# Side chains at a nanobody–acylphosphatase interface

The starting design is a 121-residue nanobody modelled against an acylphosphatase from Bacteroidota.

Target: MKTIRIRVTGKVQGVFYRKTAKDRAIELGVTGWVRNEDDGSVTIEATGDPEQLINLVAWCADGPPRAIVEDVKVENIPFQDFPHFMSER

Starting nanobody: QVQLQESGGGLVQAGGSLRLSCAASGTSIEYWSLGWYRQAPGKEREFVAAISTSGSTDYADSVKGRFTISRDNAKNTVYLQMNSLKPEDTAVYYCAVGAVKSRDIGKWRYWGQGTQVTVSS

Co-folded model of the target and the binder:
């Protein structure tokens, strides 16, 4: 298992990005959290197996139908065990 | 900021070989598909090769058997080994990063600045 941080920029707030990201993460069996940032970006921290995380990143690049995803940055971060996937405020 | 930097281009005689490299920064390539495109003078940018996250590859017919795409996730780098080079391979070569392996140029999110390959007869 690995933990990653994903930063998504573009028209990604107010388009159900967090809700849809949570739904997709649960479907994939990935734990972590998603939140909106004050600068308009969305941040996700996610823990899972490499295949699950690859699939989550592919989803993040598209986003929900109304999103316009401009940039997706992905970095490995130190392992963190999350109890479930949460959408933060 | 995601950046791609190609290197390894140059002048080579027909029949020769070159190895192109593309170093990525600002993202970990292990979560992305990678590709190479090329653009000859007066021509549109065309697909050369692509490699998925799992290592599955695709090649344009014109380079099949002569070119090999590979990835080194630990070095955050994608390579294009070009053997048996022909004058027709003369072009600027661009690396690309995207979520899916595709021949569709619009599916690639990040692009390098390009490296010139010139094959003399």
């Amino acid at each position: 298992m690995k933990t990653i941080r994903i930063r998504v920029t573009g028209k990604v707030q107010g388009v159900f990005y967090r809700k849809t990201a949570k739904d997709r993460a649960i479907e994939l069996g990935v734990t972590g959290w998603v939140r909106n940032e004050d600068d308009g970006s969305v941040t996700i921290e996610a823990t899972g197996d490499p295949e699950q995380l690859i699939n989550l990143v592919a989803w993040c690049a598209d986003g929900p139908p109304r999103a316009i995803v401009e940039d997706v940055k992905v970095e490995n971060i130190p392992f963190q065990d999350f109890p479930h996937f949460m959408s933060e405020r | 900021q995601v950046q791609l930097q190609e290197s390894g281009g140059g002048l080579v005689q027909a029949g020769g070989s070159l190895r192109l490299s593309c170093a990525a920064s600002g993202t970990s390539i292990e979560y992305w598909s990678l590709g190479w495109y090329r653009q000859a003078p007066g021509k549109e940018r065309e697909f050369v090769a692509a490699i998925s996250t799992s290592g599955s590859t695709d090649y344009a017919d014109s380079v099949k058997g002569r070119f090999t795409i590979s990835r080194d996730n630990a070095k955050n780098t994608v390579y294009l080994q070009m053997n048996s080079l022909k004058p027709e391979d003369t072009a600027v070569y661009y690396c690309a990063v995207g979520a899916v392996k595709s021949r569709d140029i619009g599916k690639w999110r990040y692009w390098g600045q390009g490296t010139q390959v010139t094959v003399s007869s």

Residues are numbered sequentially along each chain, without an antibody numbering scheme. All structures and binding effects here are computed estimates that still need experimental confirmation.

The nanobody sits across a helix and the neighbouring strands. In CDR1, Thr27 and Ser28 hydrogen-bond to the backbone of target Val74, Glu30 pairs with target Lys2, and Tyr31 and Trp32 cover a hydrophobic patch around target Val57. Thr53 in CDR2 touches target Ile54. In CDR3, Ala99 and Arg109 meet the helix, while Tyr110 lies along the strand at target Asp71.

Every mutation is in the nanobody, and each mutant is compared with the parent sequence, the best design up to that point.

## G26S

Mutant G26S shows a predicted gain in affinity. Gly26 only grazes target Lys73, whereas serine rests against it, plausibly filling a little empty space. Nanobody Arg109 also gains contact with target Ala61. G26S joins the parent sequence.

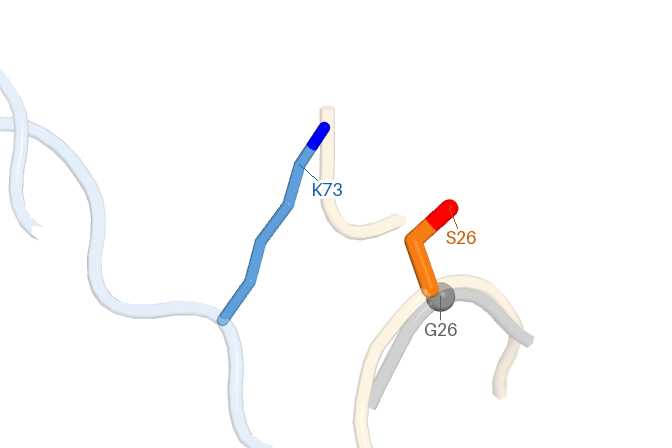
G26S beside target Lys73, with the old side chain gray, the new one orange and target residues blue. The close-ups each come from a single predicted structure, whose polar contacts are dashed; the text goes by what most predictions agree on, which may be fewer bonds.

## W32F+Y110W

W32F+Y110W produces looser predicted binding than the parent. Phe32 keeps target Val57 but trades Val72 for Val74. Trp110 retains the hydrogen bond and packing with target Asp71, and exchanges a bond to the Val72 backbone for packing against that residue. Either change could be responsible, and the parent stands.

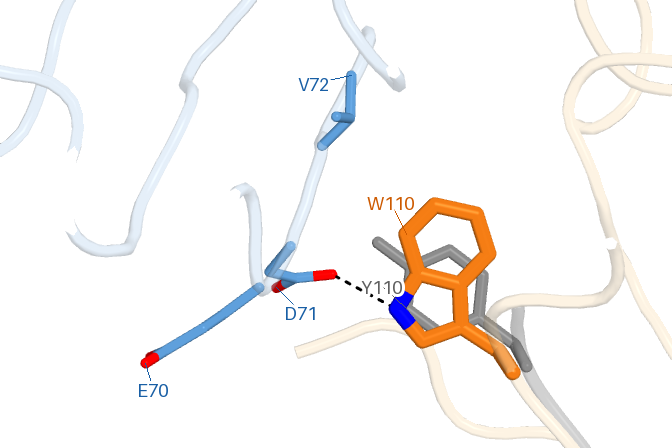
Y110W with target Glu70, Asp71 and Val72.

## A99P

The binder carrying A99P shows essentially no change in predicted affinity. Proline extends alanine's contact with target Ala58 to Ala61, but nanobody Tyr31 loses target Ile54. The effects may cancel, and the mutation is not kept.

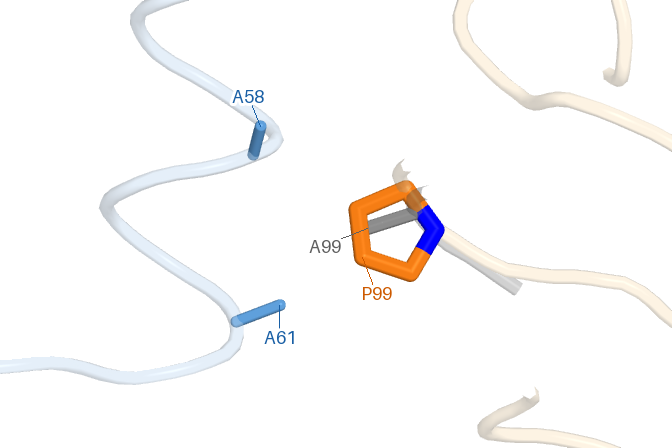
A99P with target Ala58 and Ala61.

## T27L

Mutant T27L suffers a large predicted loss in affinity. Thr27 hydrogen-bonds to the backbone of target Val74. Leucine is bulkier and has no hydroxyl, which may explain why the complex can no longer be modelled reliably. Threonine stays.

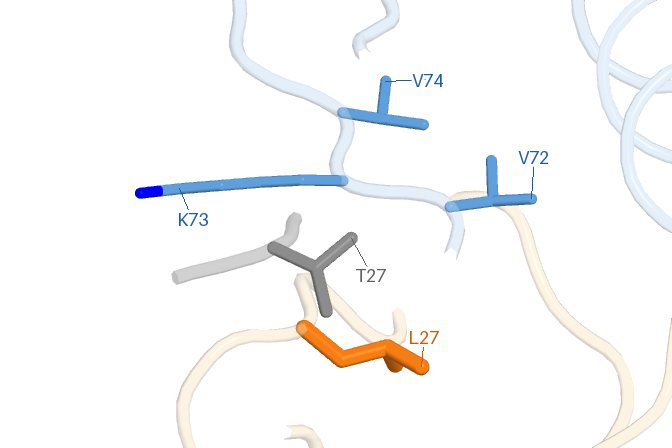
T27L with target Val72, Lys73 and Val74.

## T27V+Y31F

T27V+Y31F produces far looser predicted binding, with no dependable placement on the target. Both mutations roughly preserve shape while removing a hydroxyl. The hydrogen bonds from Thr27 to target Val74 and from Tyr31 to target Asn76 are therefore suspects, though their contributions cannot be separated. The parent is retained.

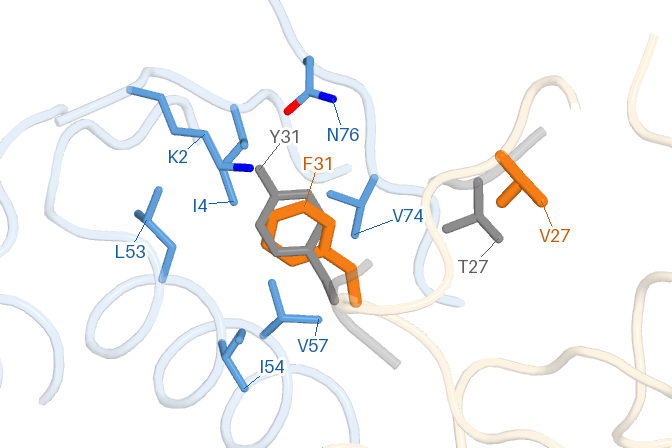
T27V+Y31F with target residues including Ile54, Val57, Val74 and Asn76.

## R109G+Y110K

The binder carrying R109G+Y110K shows a steep drop in predicted affinity, and its position becomes uncertain. Glycine has no side chain to replace Arg109's bonds to the backbone of target Ala61 and Val69. Lysine might pair with target Asp71, but lacks the flat ring Tyr110 lays against it. Both mutations are discarded.

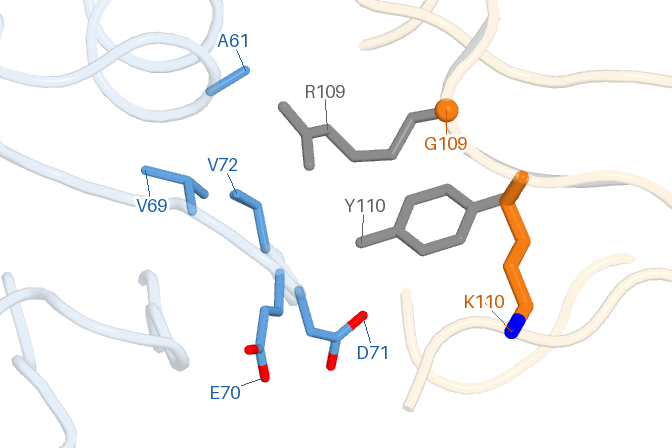
R109G+Y110K overlaid on the parent pose, with target Ala61, Val69, Asp71 and Val72.

## A99P+Y110W

Mutant A99P+Y110W gains predicted affinity. Pro99 again spans target Ala58 and Ala61, and Trp110 covers Asp71 and Val72 while hydrogen-bonding to Asp71. Nanobody Tyr31 adds a hydrogen bond to target Lys2, and Arg109 a salt bridge to target Asp62.

Since A99P alone is neutral, the broader tryptophan ring appears to help, at least alongside proline. This also casts suspicion on W32F in the earlier pair. Both new mutations enter the parent sequence.

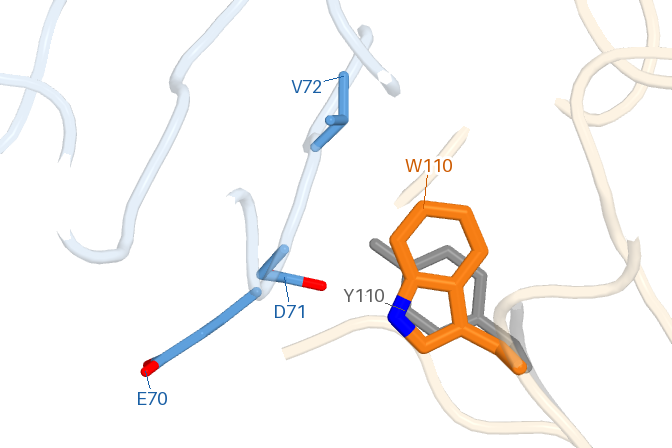
Y110W with target Glu70, Asp71 and Val72.

## E30Y+W110I

E30Y+W110I produces much weaker predicted binding and no reliable model of the complex. Tyrosine lacks the charge that pairs Glu30 with target Lys2. Isoleucine offers neither Trp110's broad ring nor its hydrogen bond to target Asp71. Either loss could matter, and neither mutation is kept.

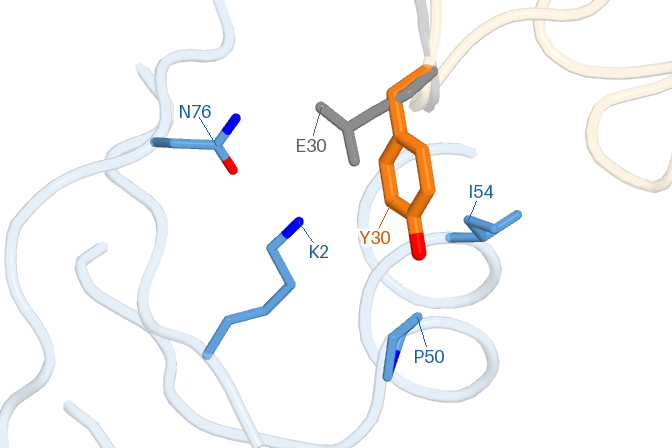
E30Y overlaid on the parent pose, with target Lys2, Pro50, Ile54 and Asn76.

## S26N

The binder carrying S26N shows a large loss of predicted affinity. In this parent, Ser26 only brushes target Lys73 and Val74, and asparagine does the same. Nanobody Tyr31 loses its bond to target Lys2, while Ser28 gains one to the target Val74 backbone. These small shifts do not explain so large a drop. Serine remains.

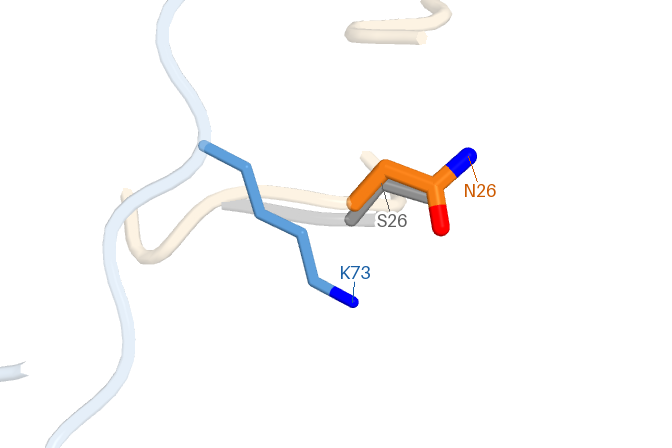
S26N beside target Lys73.

## E30Y

Mutant E30Y loses heavily in predicted affinity, and its placement is unresolved. This mutation is thus damaging even without W110I. Glu30 forms a salt bridge with target Lys2 and a hydrogen bond with Asn76, and a bulky neutral ring probably cannot fill that role. The parent keeps glutamate.

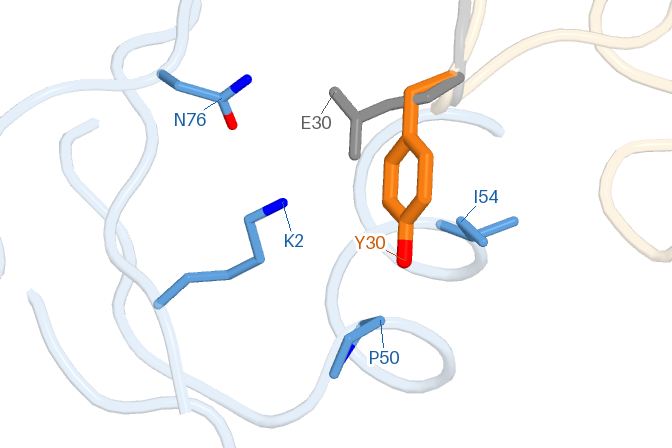
E30Y overlaid on the parent pose, with target Lys2, Pro50, Ile54 and Asn76.

## T27E+Y31N

T27E+Y31N produces far looser predicted binding, without a trustworthy pose. Glutamate puts a longer, charged side chain where Thr27 meets the target backbone. Asparagine is probably too small and polar to replace Tyr31 across target Ile4, Ile54, Val57 and Val74. The blame cannot be divided, and the pair is dropped.

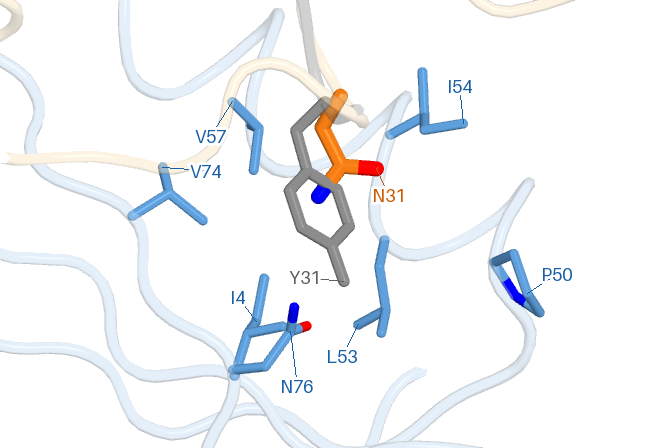
Y31N overlaid on the parent pose, with target residues including Ile4, Ile54, Val57 and Val74.

## S26L+Y31K

The binder carrying S26L+Y31K shows a severe loss of predicted affinity and no settled orientation. Leucine adds bulk where Ser26 skims the target strand. Lysine brings a positive charge to Tyr31's hydrophobic patch, close to target Lys2. Both are plausible liabilities, and the parent is unchanged.

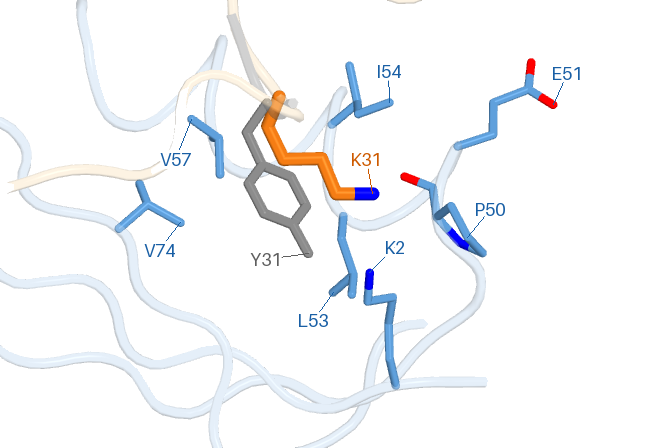
Y31K overlaid on the parent pose, with target residues including Lys2, Ile54, Val57 and Val74.

## S28A+V100Y

Mutant S28A+V100Y improves predicted affinity. Ala28 preserves serine's hydrogen bond to target Val74, which joins the two backbones and needs no hydroxyl. Val100 has no consistent target contact, whereas tyrosine lies against target Ala58 and hydrogen-bonds to Asp62. That added reach is a plausible source of the gain, although neither mutation is tested alone. Both join the parent sequence.

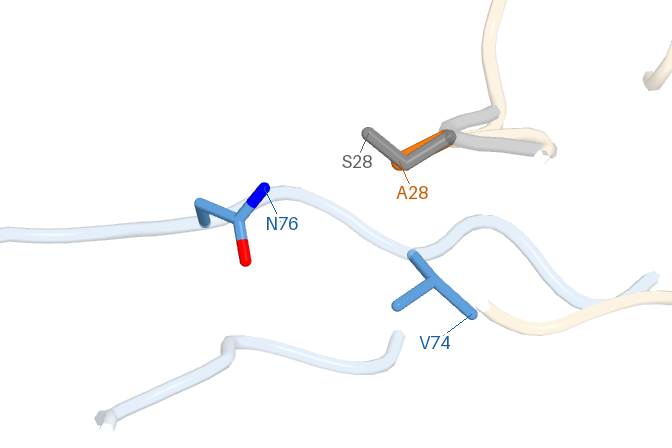
S28A with target Val74 and Asn76.

## Y31I

Y31I produces much looser predicted binding, leaving the arrangement of the complex in doubt. Tyr31 covers target Ile4, Ile54, Val57 and Val74 and hydrogen-bonds to Asn76. Isoleucine's result suggests that hydrophobicity alone is insufficient, and that the ring's reach, its hydroxyl or both matter. Tyrosine stays.

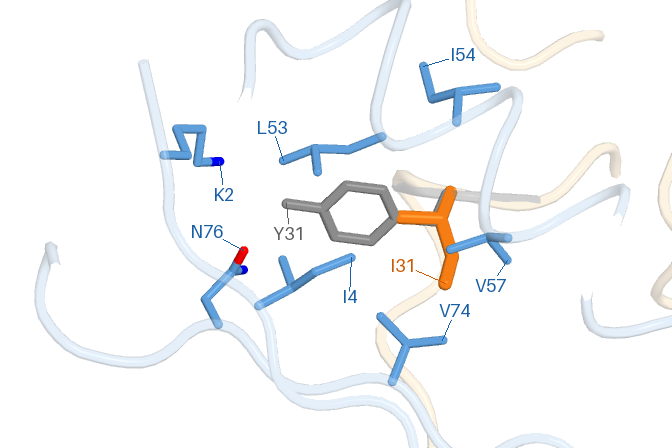
Y31I overlaid on the parent pose, with target residues including Ile4, Ile54, Val57, Val74 and Asn76.

## W32F+Y100R

The binder carrying W32F+Y100R shows a loss of predicted affinity. Trp32 now touches target Val57, Ala61, Val72 and Val74, of which phenylalanine keeps only Val57 and Val74. Arg100 forms a salt bridge with target Asp62 but gives up tyrosine's contact with Ala58. Reduced packing at either position may outweigh the new charge pair. The parent is retained.

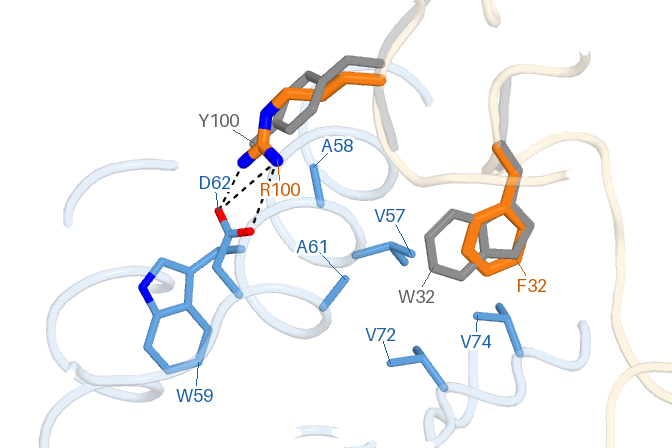
W32F+Y100R with target residues including Val57, Ala58, Ala61, Asp62, Val72 and Val74.

## Y100V+R109V

Mutant Y100V+R109V falls sharply in predicted affinity and cannot be placed with confidence. It gives up Tyr100's contacts with target Ala58 and Asp62, and Arg109's bonds to the backbone of target Ala61 and Val69. Earlier parents tolerate Val100, so the short, nonpolar Val109 is the likelier cause. Neither mutation is kept.

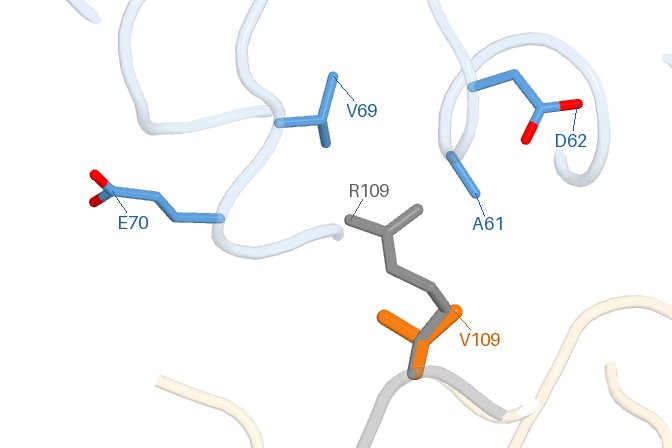
R109V overlaid on the parent pose, with target Ala61, Asp62, Val69 and Glu70.

## S26T

S26T produces roughly equivalent predicted binding. Threonine rests against target Lys73 as serine does, and the backbone of nanobody Gln1 gains a hydrogen bond to target Asp71. The extra methyl group seems tolerated without clear benefit, so serine stays.

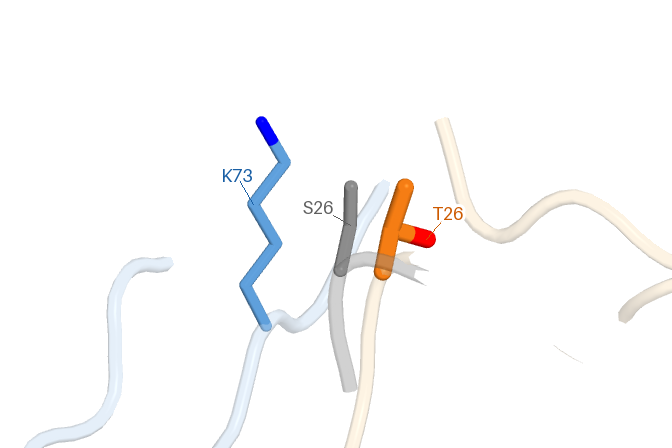
S26T beside target Lys73.

## R109K

The binder carrying R109K shows about the same predicted affinity. Lysine keeps the backbone hydrogen bond to target Ala61 and leans against that residue, but loses the bond to Val69. A long, positively charged hydrogen-bond donor appears sufficient here. The parent keeps arginine.

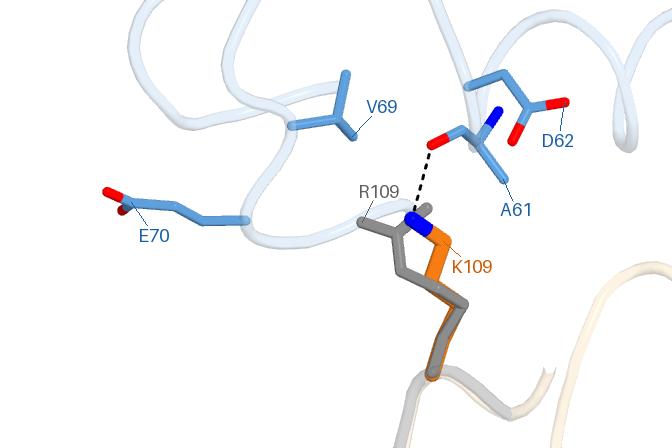
R109K with target Ala61, Asp62, Val69 and Glu70.

## The resulting design

The best design carries G26S+S28A+A99P+V100Y+Y110W. It is predicted to bind far better than the starting nanobody, and its interface is modelled with confidence.

Final nanobody: QVQLQESGGGLVQAGGSLRLSCAASSTAIEYWSLGWYRQAPGKEREFVAAISTSGSTDYADSVKGRFTISRDNAKNTVYLQMNSLKPEDTAVYYCAVGPYKSRDIGKWRWWGQGTQVTVSS

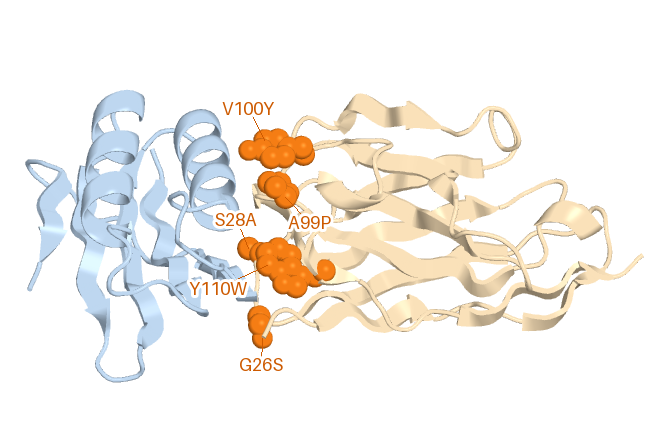
The final complex, with the target pale blue, the nanobody pale orange and side chains that differ from the start as orange spheres.

## What this target wants from a binder

In CDR1, the predictions favor Thr27 against the target strand backbone, Glu30 opposite target Lys2, and the large aromatics Tyr31 and Trp32 over the patch around target Val57. Position 26 does best with serine or threonine beside target Lys73. Position 28 binds through its backbone and can be alanine.

In CDR3, they favor Pro99 and Tyr100 against the target helix, arginine or lysine at 109 to reach the backbone of target Ala61, and Trp110 over target Asp71 and Val72. Support for positions 28, 32, 100 and 110 comes only from paired mutations, and Pro99 is neutral alone.

The predictions argue against asparagine at 26, leucine at 27, tyrosine at 30 and isoleucine at 31. More tentatively, they disfavor removing the hydroxyls at 27 and 31, shrinking Trp32, or putting short or non-aromatic side chains at 109 and 110, respectively.